The starting design is a 70-residue minibinder of two helices, modelled against Centromere protein S from Amniota. Every structure shown here, and every effect on binding, is a prediction by computer rather than a measurement.

Target sequence: MEPEGEPERERLLHTQRLKAAVHYTVGCLSQEVAEDKEIQFSKQSIAAISEITFRQCENFAKDLEMFARHGKRTIINTEDVKLLARRSNSLLRYITQKSEELALNNLEQKERKKKKSSAAKGRTTSDEQMEAGIAESEDSNMA

Starting binder: GDDDEEEILKSAKKYASRLEKRFEKLFEKVEDDDDDEASEAIEVFVLTMKILFYLIFSLIETVVKLEQQQ

Predicted structure:
């Protein structure tokens, strides 16, 4: 019977799961690049990229927490993420553009939600009815 | 060279776009639940993953350049 603390074992298992997920992701992305460029990566190269990437994930998490704390917040927001890209102007422009696209999609979804809220009464009562000669509407309503 | 950097960025944008489309469908279903905090957390996650993809492709290109210098 081992008297070791379960918090340390749980922490090790969590770390190993994250490393495995990073390694899998790097492997998939490396394979796509390998096919595009007609090259092969050694297992040692994949492992090195994966380890560096995992270290960067840890650093990003620490940075994001520090950025939120500096802003007197407990919640990380998209402005904090932009600071991760602060050293590359091209990356910052790309991330900023994507942040604006996501915000636009959010506004569109909120407006559709308002319209659904106004029309939800009709959908719950009329579309589910099996009425004689009229109720073929389920697929056409969901199209 | 500049061509290699543009190709890496183009590849990163392509895969990030595919991942973004998958997460946007997830985000739409979550937003139907009127949870603004979850929506921002998903945006933070997506943007952070795009930064990680850029770094991964930058590392991959570094390995490619080292092999070409031999």
């Amino acid at each position: 019977m081992e008297p070791e603390g379960e918090p340390e074992r749980e922490r090790l298992l969590h770390t190993q799961r994250l490393k495995a997920a990073v390694h899998y992701t790097v492997g998939c992305l490396s394979q796509e690049v390998a096919e595009d460029k007609e090259i092969q990566f050694s297992k040692q190269s994949i492992a090195a990229i994966s380890e560096i990437t995992f270290r960067q994930c840890e650093n990003f998490a620490k940075d994001l927490e520090m950025f939120a704390r500096h802003g007197k917040r407990t919640i990380i927001n998209t402005e904090d993420v932009k600071l991760l890209a602060r050293r590359s102007n091209s990356l910052l422009r790309y991330i900023t553009q994507k942040s604006e696209e996501l915000a636009l999609n959010n506004l569109e979804q909120k407006e559709r939600k308002k319209k659904k809220s106004s029309a939800a009464k009709g959908r719950t009562t009329s579309d589910e009815q099996m009425e004689a000669g009229i109720a073929e509407s389920e697929d056409s309503n969901m199209a | 060279g500049d061509d290699d950097e543009e190709e890496i960025l183009k590849s990163a944008k392509k895969y990030a776009s595919r991942l973004e489309k998958r997460f946007e469908k997830l985000f739409e279903k979550v937003e139907d639940d009127d949870d603004d905090e979850a929506s921002e957390a998903i945006e933070v996650f997506v943007l952070t993953m795009k930064i990680l993809f850029y770094l991964i492709f930058s590392l991959i290109e570094t390995v490619v350049k080292l092999e070409q210098q031999q």

The binder's second helix makes most of the contacts. Its Val44, Leu47 and Ile51 lie against a largely nonpolar surface around the target's Val81 and Ile95, while its Ile56, Phe57 and Ile60 gather around the target's Leu29. Toward the end of that helix, Val63 and Val64 meet the target's Phe41. The first helix adds a few contacts, including a salt bridge from Arg18 to the target's Glu32. Replacements always refer to the binder, and each mutant is built on and compared with the parent sequence, meaning the best design so far.

Thr48Leu/Ile56Tyr/Val63Met makes predicted binding weaker. All three sit on the second helix. In the parent sequence, Thr48 makes only glancing contacts, Ile56 nestles against the target's Val26, Leu29 and Thr53, and Val63 rests on its Phe41 and Ile49. The mutant cannot be placed reliably on the target. Each new side chain is larger, so crowding is plausible, though no single replacement can be blamed.

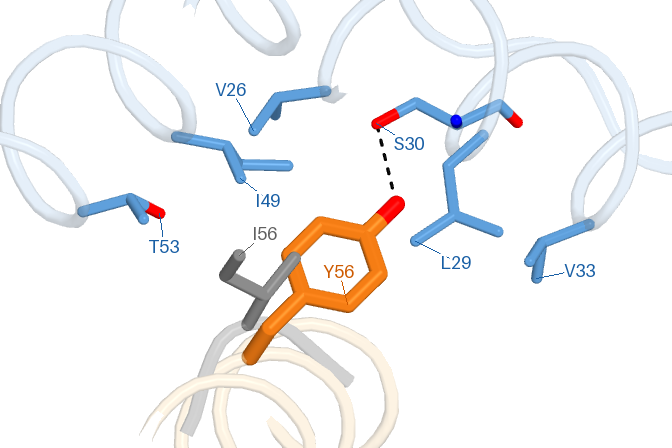
Ile56Tyr near Val26, Leu29 and Thr53, with the old side chain in gray, the new one in orange and target residues in blue. The close-ups each come from a single predicted structure, whose polar contacts are dashed; the description keeps to bonds found in a majority of the models.

For Leu47Gln/Leu59Ala/Glu67His, the computed result is a large loss of binding relative to the parent sequence. Leu47 normally lies among the target's Thr78, Val81, Ile95, Lys98, Ser99 and Leu102, and Leu59 covers its Ile49 and Ile52. Glu67, near the binder's end, only grazes the target. No dependable complex emerges, probably because one nonpolar contact becomes polar while another shrinks to a methyl group.

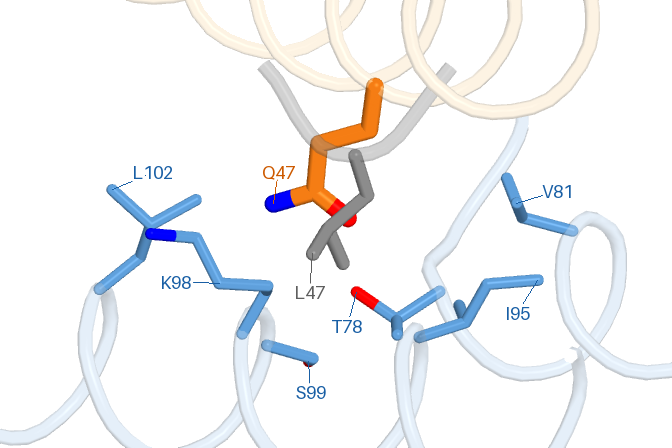
Leu47Gln among the target's Thr78, Val81, Ile95 and Leu102.

On this prediction, Val44Leu would make binding much weaker. Val44 fits against the target's loop residues Ile76 and Asn77 and the adjoining Thr78 and Val81. With leucine, the model finds no convincing binding arrangement. Both residues are hydrophobic, so shape is the likely problem: leucine reaches farther and branches farther from the backbone.

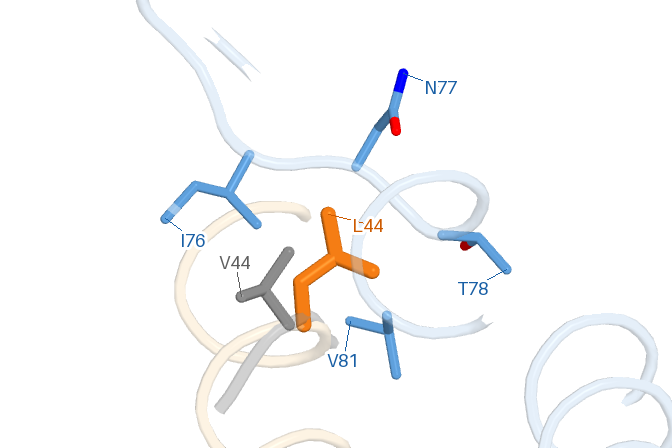
Val44Leu beside the target's Ile76, Asn77, Thr78 and Val81.

With Leu55Phe, the binder is expected to hold the target more strongly. Leu55, midway along the second helix, only brushes the target's Gln56 and Phe60. Phenylalanine settles against its Ile52, Thr53 and Gln56, and the binder shifts position. The broad ring appears to fill space that leucine left unused. This mutant becomes the parent sequence.

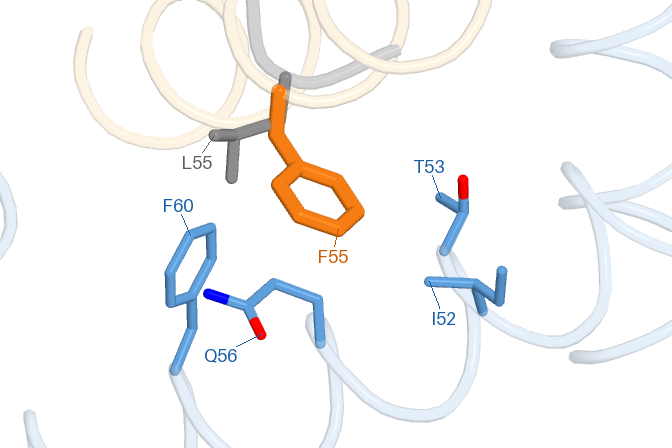
Leu55Phe with the target's Ile52, Thr53, Gln56 and Phe60.

Predicted binding after Lys10Pro/Leu19Ile/Glu43Arg is essentially unchanged. On the first helix, position 10 has no lasting target contact with either residue, and Ile19 loses the contact Leu19 had with the target's Leu29. On the second, Arg43 still leans on the target's Leu102 but gives up a hydrogen bond to its Asn106. These lost contacts seem dispensable, although a new hydrogen bond from the binder's Glu40 to the target's Thr78 may compensate. The parent sequence stays.

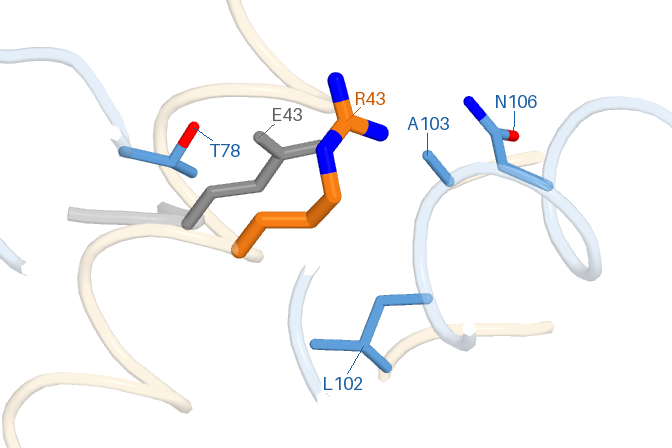
Glu43Arg near the target's Leu102 and Asn106.

Lys21Phe/Glu40Gln/Leu47Trp gives a binder modelled as far looser than the parent sequence. Lys21, on the first helix, has no regular partner, while Glu40 touches the target's Asn77 and hydrogen-bonds to the backbone of its Thr78. The mutant has no trustworthy placement. The likeliest cause is tryptophan's double ring, which may not fit the closely surrounded site of Leu47, but the other replacements could contribute.

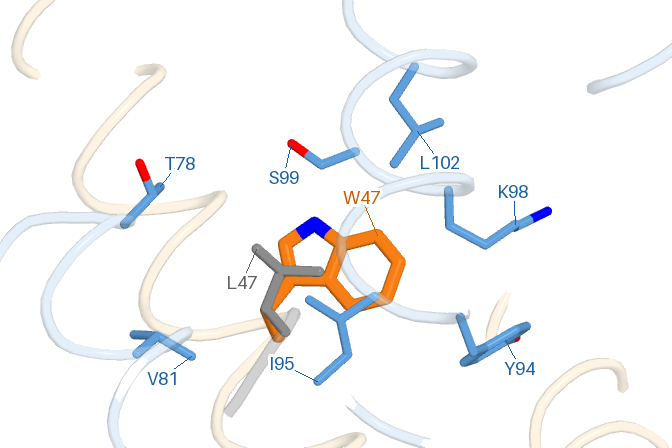
Leu47Trp amid the target's Val81, Ile95, Lys98, Ser99 and Leu102.

Thr48Ile/Tyr54Phe/Glu61Tyr strengthens binding in the model. Where Thr48 scarcely reached the target's Leu64 and Val81, isoleucine presses against both, offering carbon in place of a hydroxyl. Phe54 keeps the tyrosine's contact with the target's Leu91. Tyr61 trades a salt bridge with the target's Lys37 for packing against that lysine and Val33, and the binder's Glu7 takes over the salt bridge. Better nonpolar coverage may explain the gain, which belongs to the three together. All are carried forward.

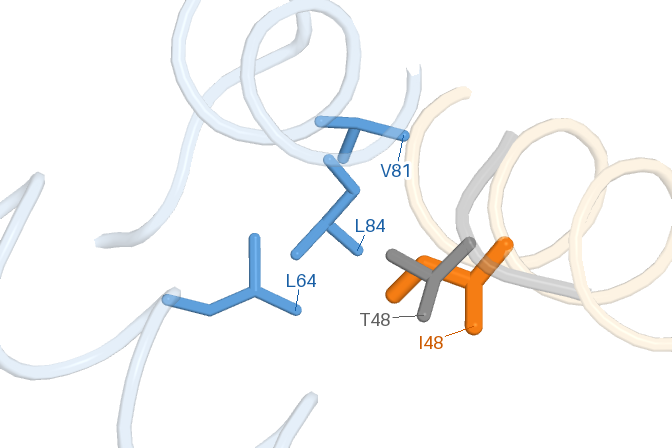
Thr48Ile facing the target's Leu64, Val81 and Leu84.

For Leu47Val/Ile56Leu/Phe57Met, the prediction is a steep drop in binding. The shorter Val47 touches only the target's Val81 and Ile95, losing Thr78, Lys98, Ser99 and Leu102. Leu56 keeps the same partners as isoleucine, while Met57 holds the target's Leu29 but loses its Val33. All three remain hydrophobic, which suggests that reach and shape matter as much as nonpolar character.

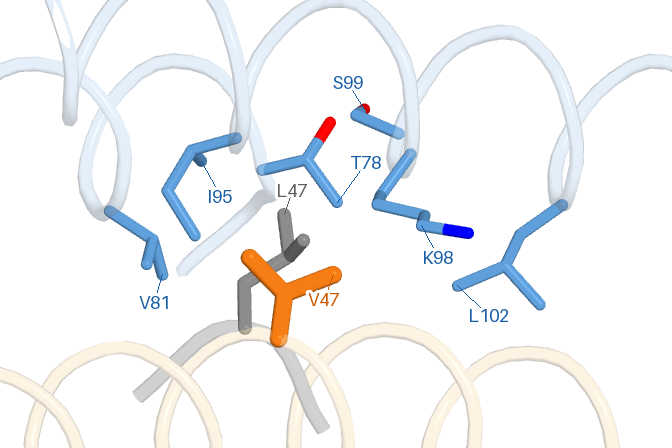
Leu47Val with the target's Thr78, Val81, Ile95, Lys98, Ser99 and Leu102.

By this calculation, Gln68Arg would make no real difference to binding. Gln68, near the tip of the second helix, has no steady partner, whereas arginine hydrogen-bonds to the backbone of the target's Lys37. A bond at the edge of an interface competes with water and restrains a flexible side chain, which may be why it adds so little. Gln68 is retained.

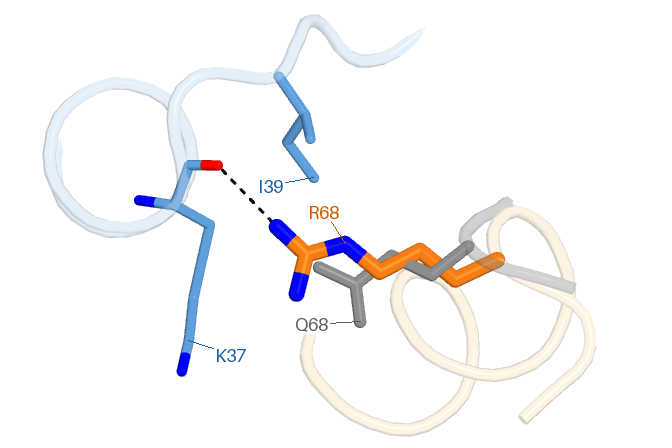
Gln68Arg near the target's Lys37 and Ile39.

If the binder carries Arg18Asn/Arg22Tyr/Ile48Tyr, it is predicted to bind about as strongly as before. On the first helix, Asn18 loses the salt bridge to the target's Glu32, and position 22 remains without a lasting contact. Tyr48 keeps the target's Leu64 and exchanges Val81 for Phe60 and Leu84. Position 48 thus seems to have room for a ring, but this combination is not adopted.

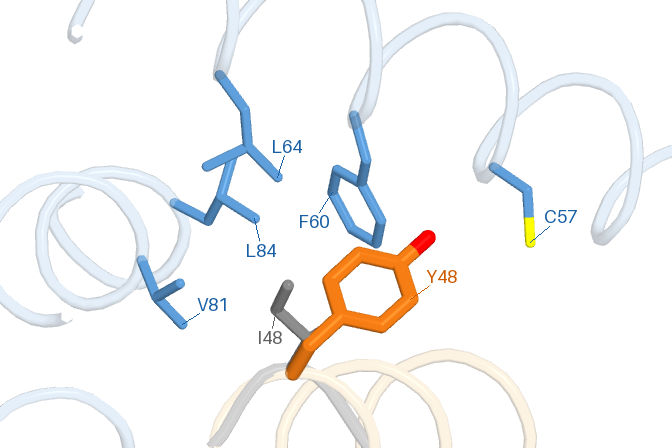
Ile48Tyr among the target's Phe60, Leu64, Val81 and Leu84.

After Ile60Leu, computed binding looks much the same. Leucine preserves the contacts with the target's Leu29, Ser30, Val33 and Phe41, and also reaches its Ile49. This site apparently accepts either isomer, and the extra neighbor brings no clear benefit, so Ile60 stays.

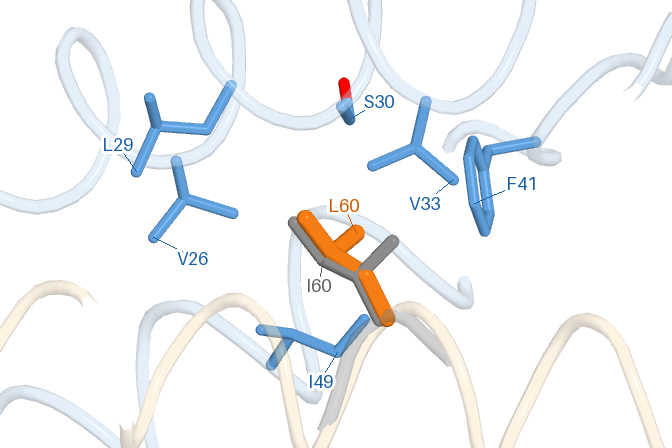
Ile60Leu with the target's Leu29, Ser30, Val33, Phe41 and Ile49.

Leu52Ile yields a binder expected to be about as tight as the parent sequence. Leu52, in the middle of the second helix, rests on the target's Cys57, and isoleucine touches Phe60 as well. The two side chains have the same volume and probably cover this patch about equally well. Leucine is kept.

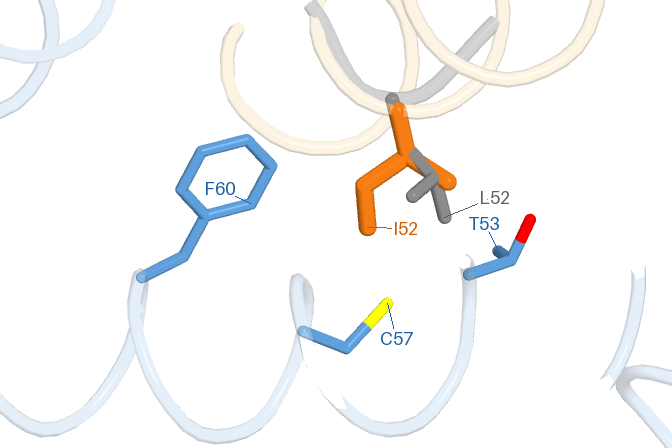
Leu52Ile beside the target's Cys57 and Phe60.

Ile56Gly/Phe57Thr/Tyr61Met sharply weakens predicted binding. Gly56 and Thr57 make no lasting target contacts, abandoning the packing that their predecessors made with the target's Val26, Leu29, Val33 and Thr53. Met61 keeps the target's Lys37 but also lets go of Val33. Stripping so much from one hydrophobic patch is the probable cause, and glycine may loosen the helix too.

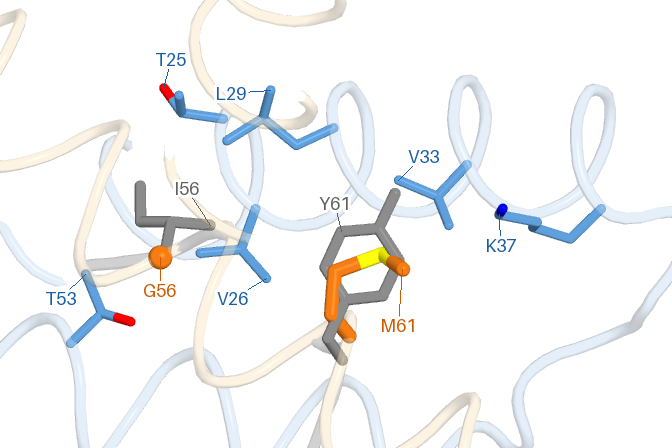
Ile56Gly and Tyr61Met with the target's Val26, Leu29, Val33, Lys37 and Thr53.

For Lys10Arg/Ala16Glu/Lys50Leu, the computed result is a large gain in binding over the parent sequence. Arg10, like the lysine before it, has no steady partner. Lys50 had hydrogen-bonded to the target's Tyr94 and lain against its Tyr94, Ile95 and Lys98; leucine keeps the packing on Tyr94 and Ile95 without bringing a charge. On the first helix, Ala16 barely reached Tyr94, but Glu16 forms a salt bridge with the target's Lys98, as the binder's Glu20 now does too. Removing a positive charge beside Lys98 while supplying negative partners is a plausible explanation, though the contributions are not separated. This becomes the parent sequence.

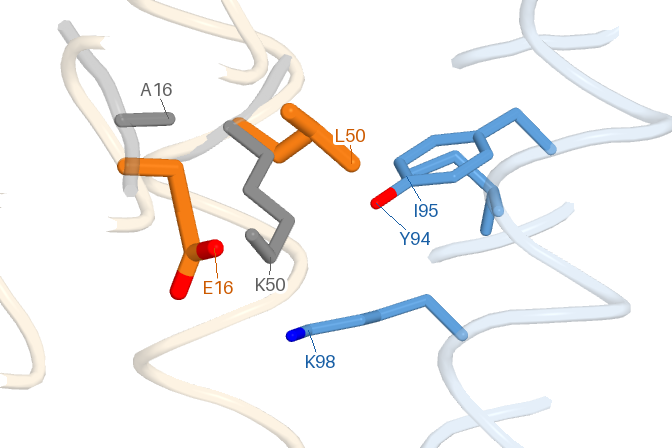
Lys50Leu and Ala16Glu around the target's Tyr94, Ile95 and Lys98.

On this prediction, Glu31Pro/Glu43Asp/Phe53Asp would leave binding far weaker. Proline, late in the first helix, loses the backbone hydrogen bond from Glu31 to the target's Lys113. Asp43 keeps the contact with the target's Leu102 and hydrogen-bonds to its Asn106, so it looks the least suspect. Asp53 hardly reaches the target's Leu29, which Phe53 had covered. A charge beside this nonpolar patch is probably costly, and proline may also disturb the backbone.

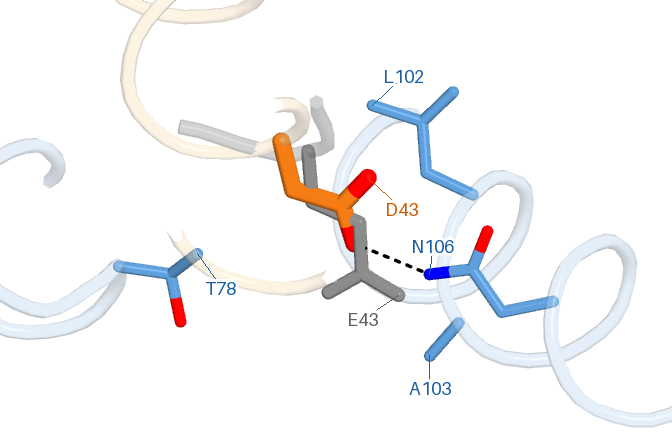
Glu43Asp near the target's Leu102 and Asn106.

With Ser11Met/Ala12Val/Val63Ile, the binder is expected to hold the target just about as well. Positions 11 and 12, on the first helix, had no steady contacts; Met11 now skims the target's Val33 and Val12 meets its Tyr94. Ile63 rests on the target's Phe41 and Ile49, as valine did. Elsewhere, the salt bridge from the binder's Glu20 to the target's Lys98 disappears, so small gains and losses may cancel. None of the three is kept.

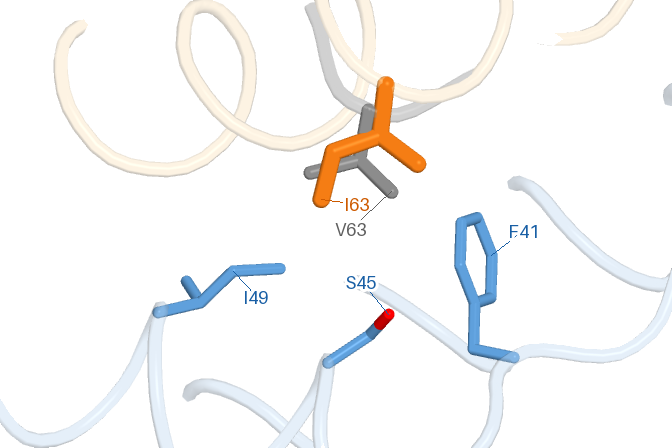
Val63Ile with the target's Phe41, Ser45 and Ile49.

Modelled binding after Glu6Ala/Leu52Ile/Val63Ile appears unchanged. Position 6, near the binder's start, has no regular target contact either way. Ile52 again adds the target's Phe60 to Cys57, and Ile63 again keeps its Phe41 and Ile49. These conservative swaps seem to preserve the fit without improving it, and the parent sequence stands.

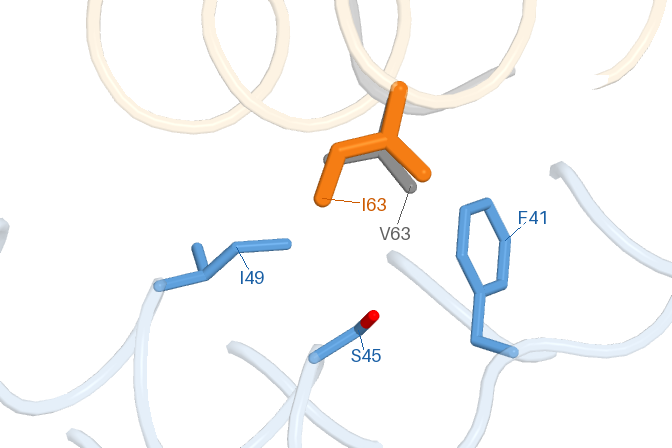
Val63Ile against the target's Phe41 and Ile49.

Glu16Ala/Ser39Glu/Tyr61Phe gives a binder with roughly the same predicted affinity as the parent sequence. Ala16 gives up the salt bridge to the target's Lys98. Glu39, early in the second helix, trades a hydrogen bond to the target's Asn106 for a salt bridge to its Lys110. Phe61 keeps the target's Val33 but loses Lys37. The outcome hints that Leu50 mattered more than Glu16 in the earlier gain, although the new salt bridge could be masking a loss. The mutant is not adopted.

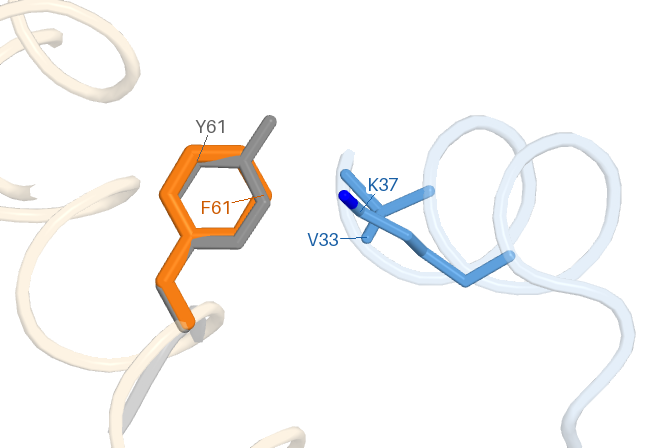
Tyr61Phe beside the target's Val33 and Lys37.

The best design overall carries Lys10Arg/Ala16Glu/Thr48Ile/Lys50Leu/Tyr54Phe/Leu55Phe/Glu61Tyr. It is predicted to bind far better than the starting design, with a confidently modelled interface.

Final binder: GDDDEEEILRSAKKYESRLEKRFEKLFEKVEDDDDDEASEAIEVFVLIMLILFFFIFSLIYTVVKLEQQQ

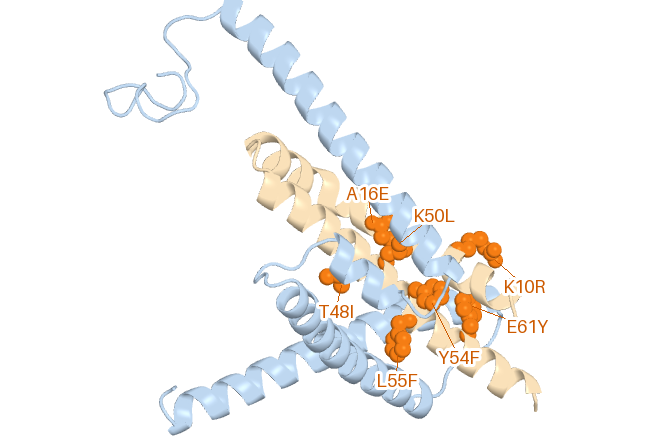
The final complex, with the target in pale blue, the binder in pale orange and the side chains that differ from the start as orange spheres.

For this target, the predictions favor a long helix with closely fitted hydrophobic side chains. Around the target's Val81 and Ile95, they favor a compact valine at binder position 44, leucine at 47 and the unvaried Ile51. Around its Leu29 and Val33, they favor keeping Phe53, Ile56 and Phe57, with isoleucine or leucine at 60. Phenylalanine at 55 is the one improvement shown on its own. Isoleucine at 48, leucine at 50 and aromatic rings at 54 and 61 are supported as parts of combinations, while positions 52 and 63 tolerate isoleucine.

At the rim, acidic binder residues pair with the target's Lys37, Lys98, Lys110 and Lys113, but individual polar contacts often come and go with little computed effect. The models argue against lengthening Val44 to leucine. With less certainty, because those replacements came in groups, they also argue against making Leu47 smaller, bulkier or polar, and against small or charged side chains facing the target's Leu29.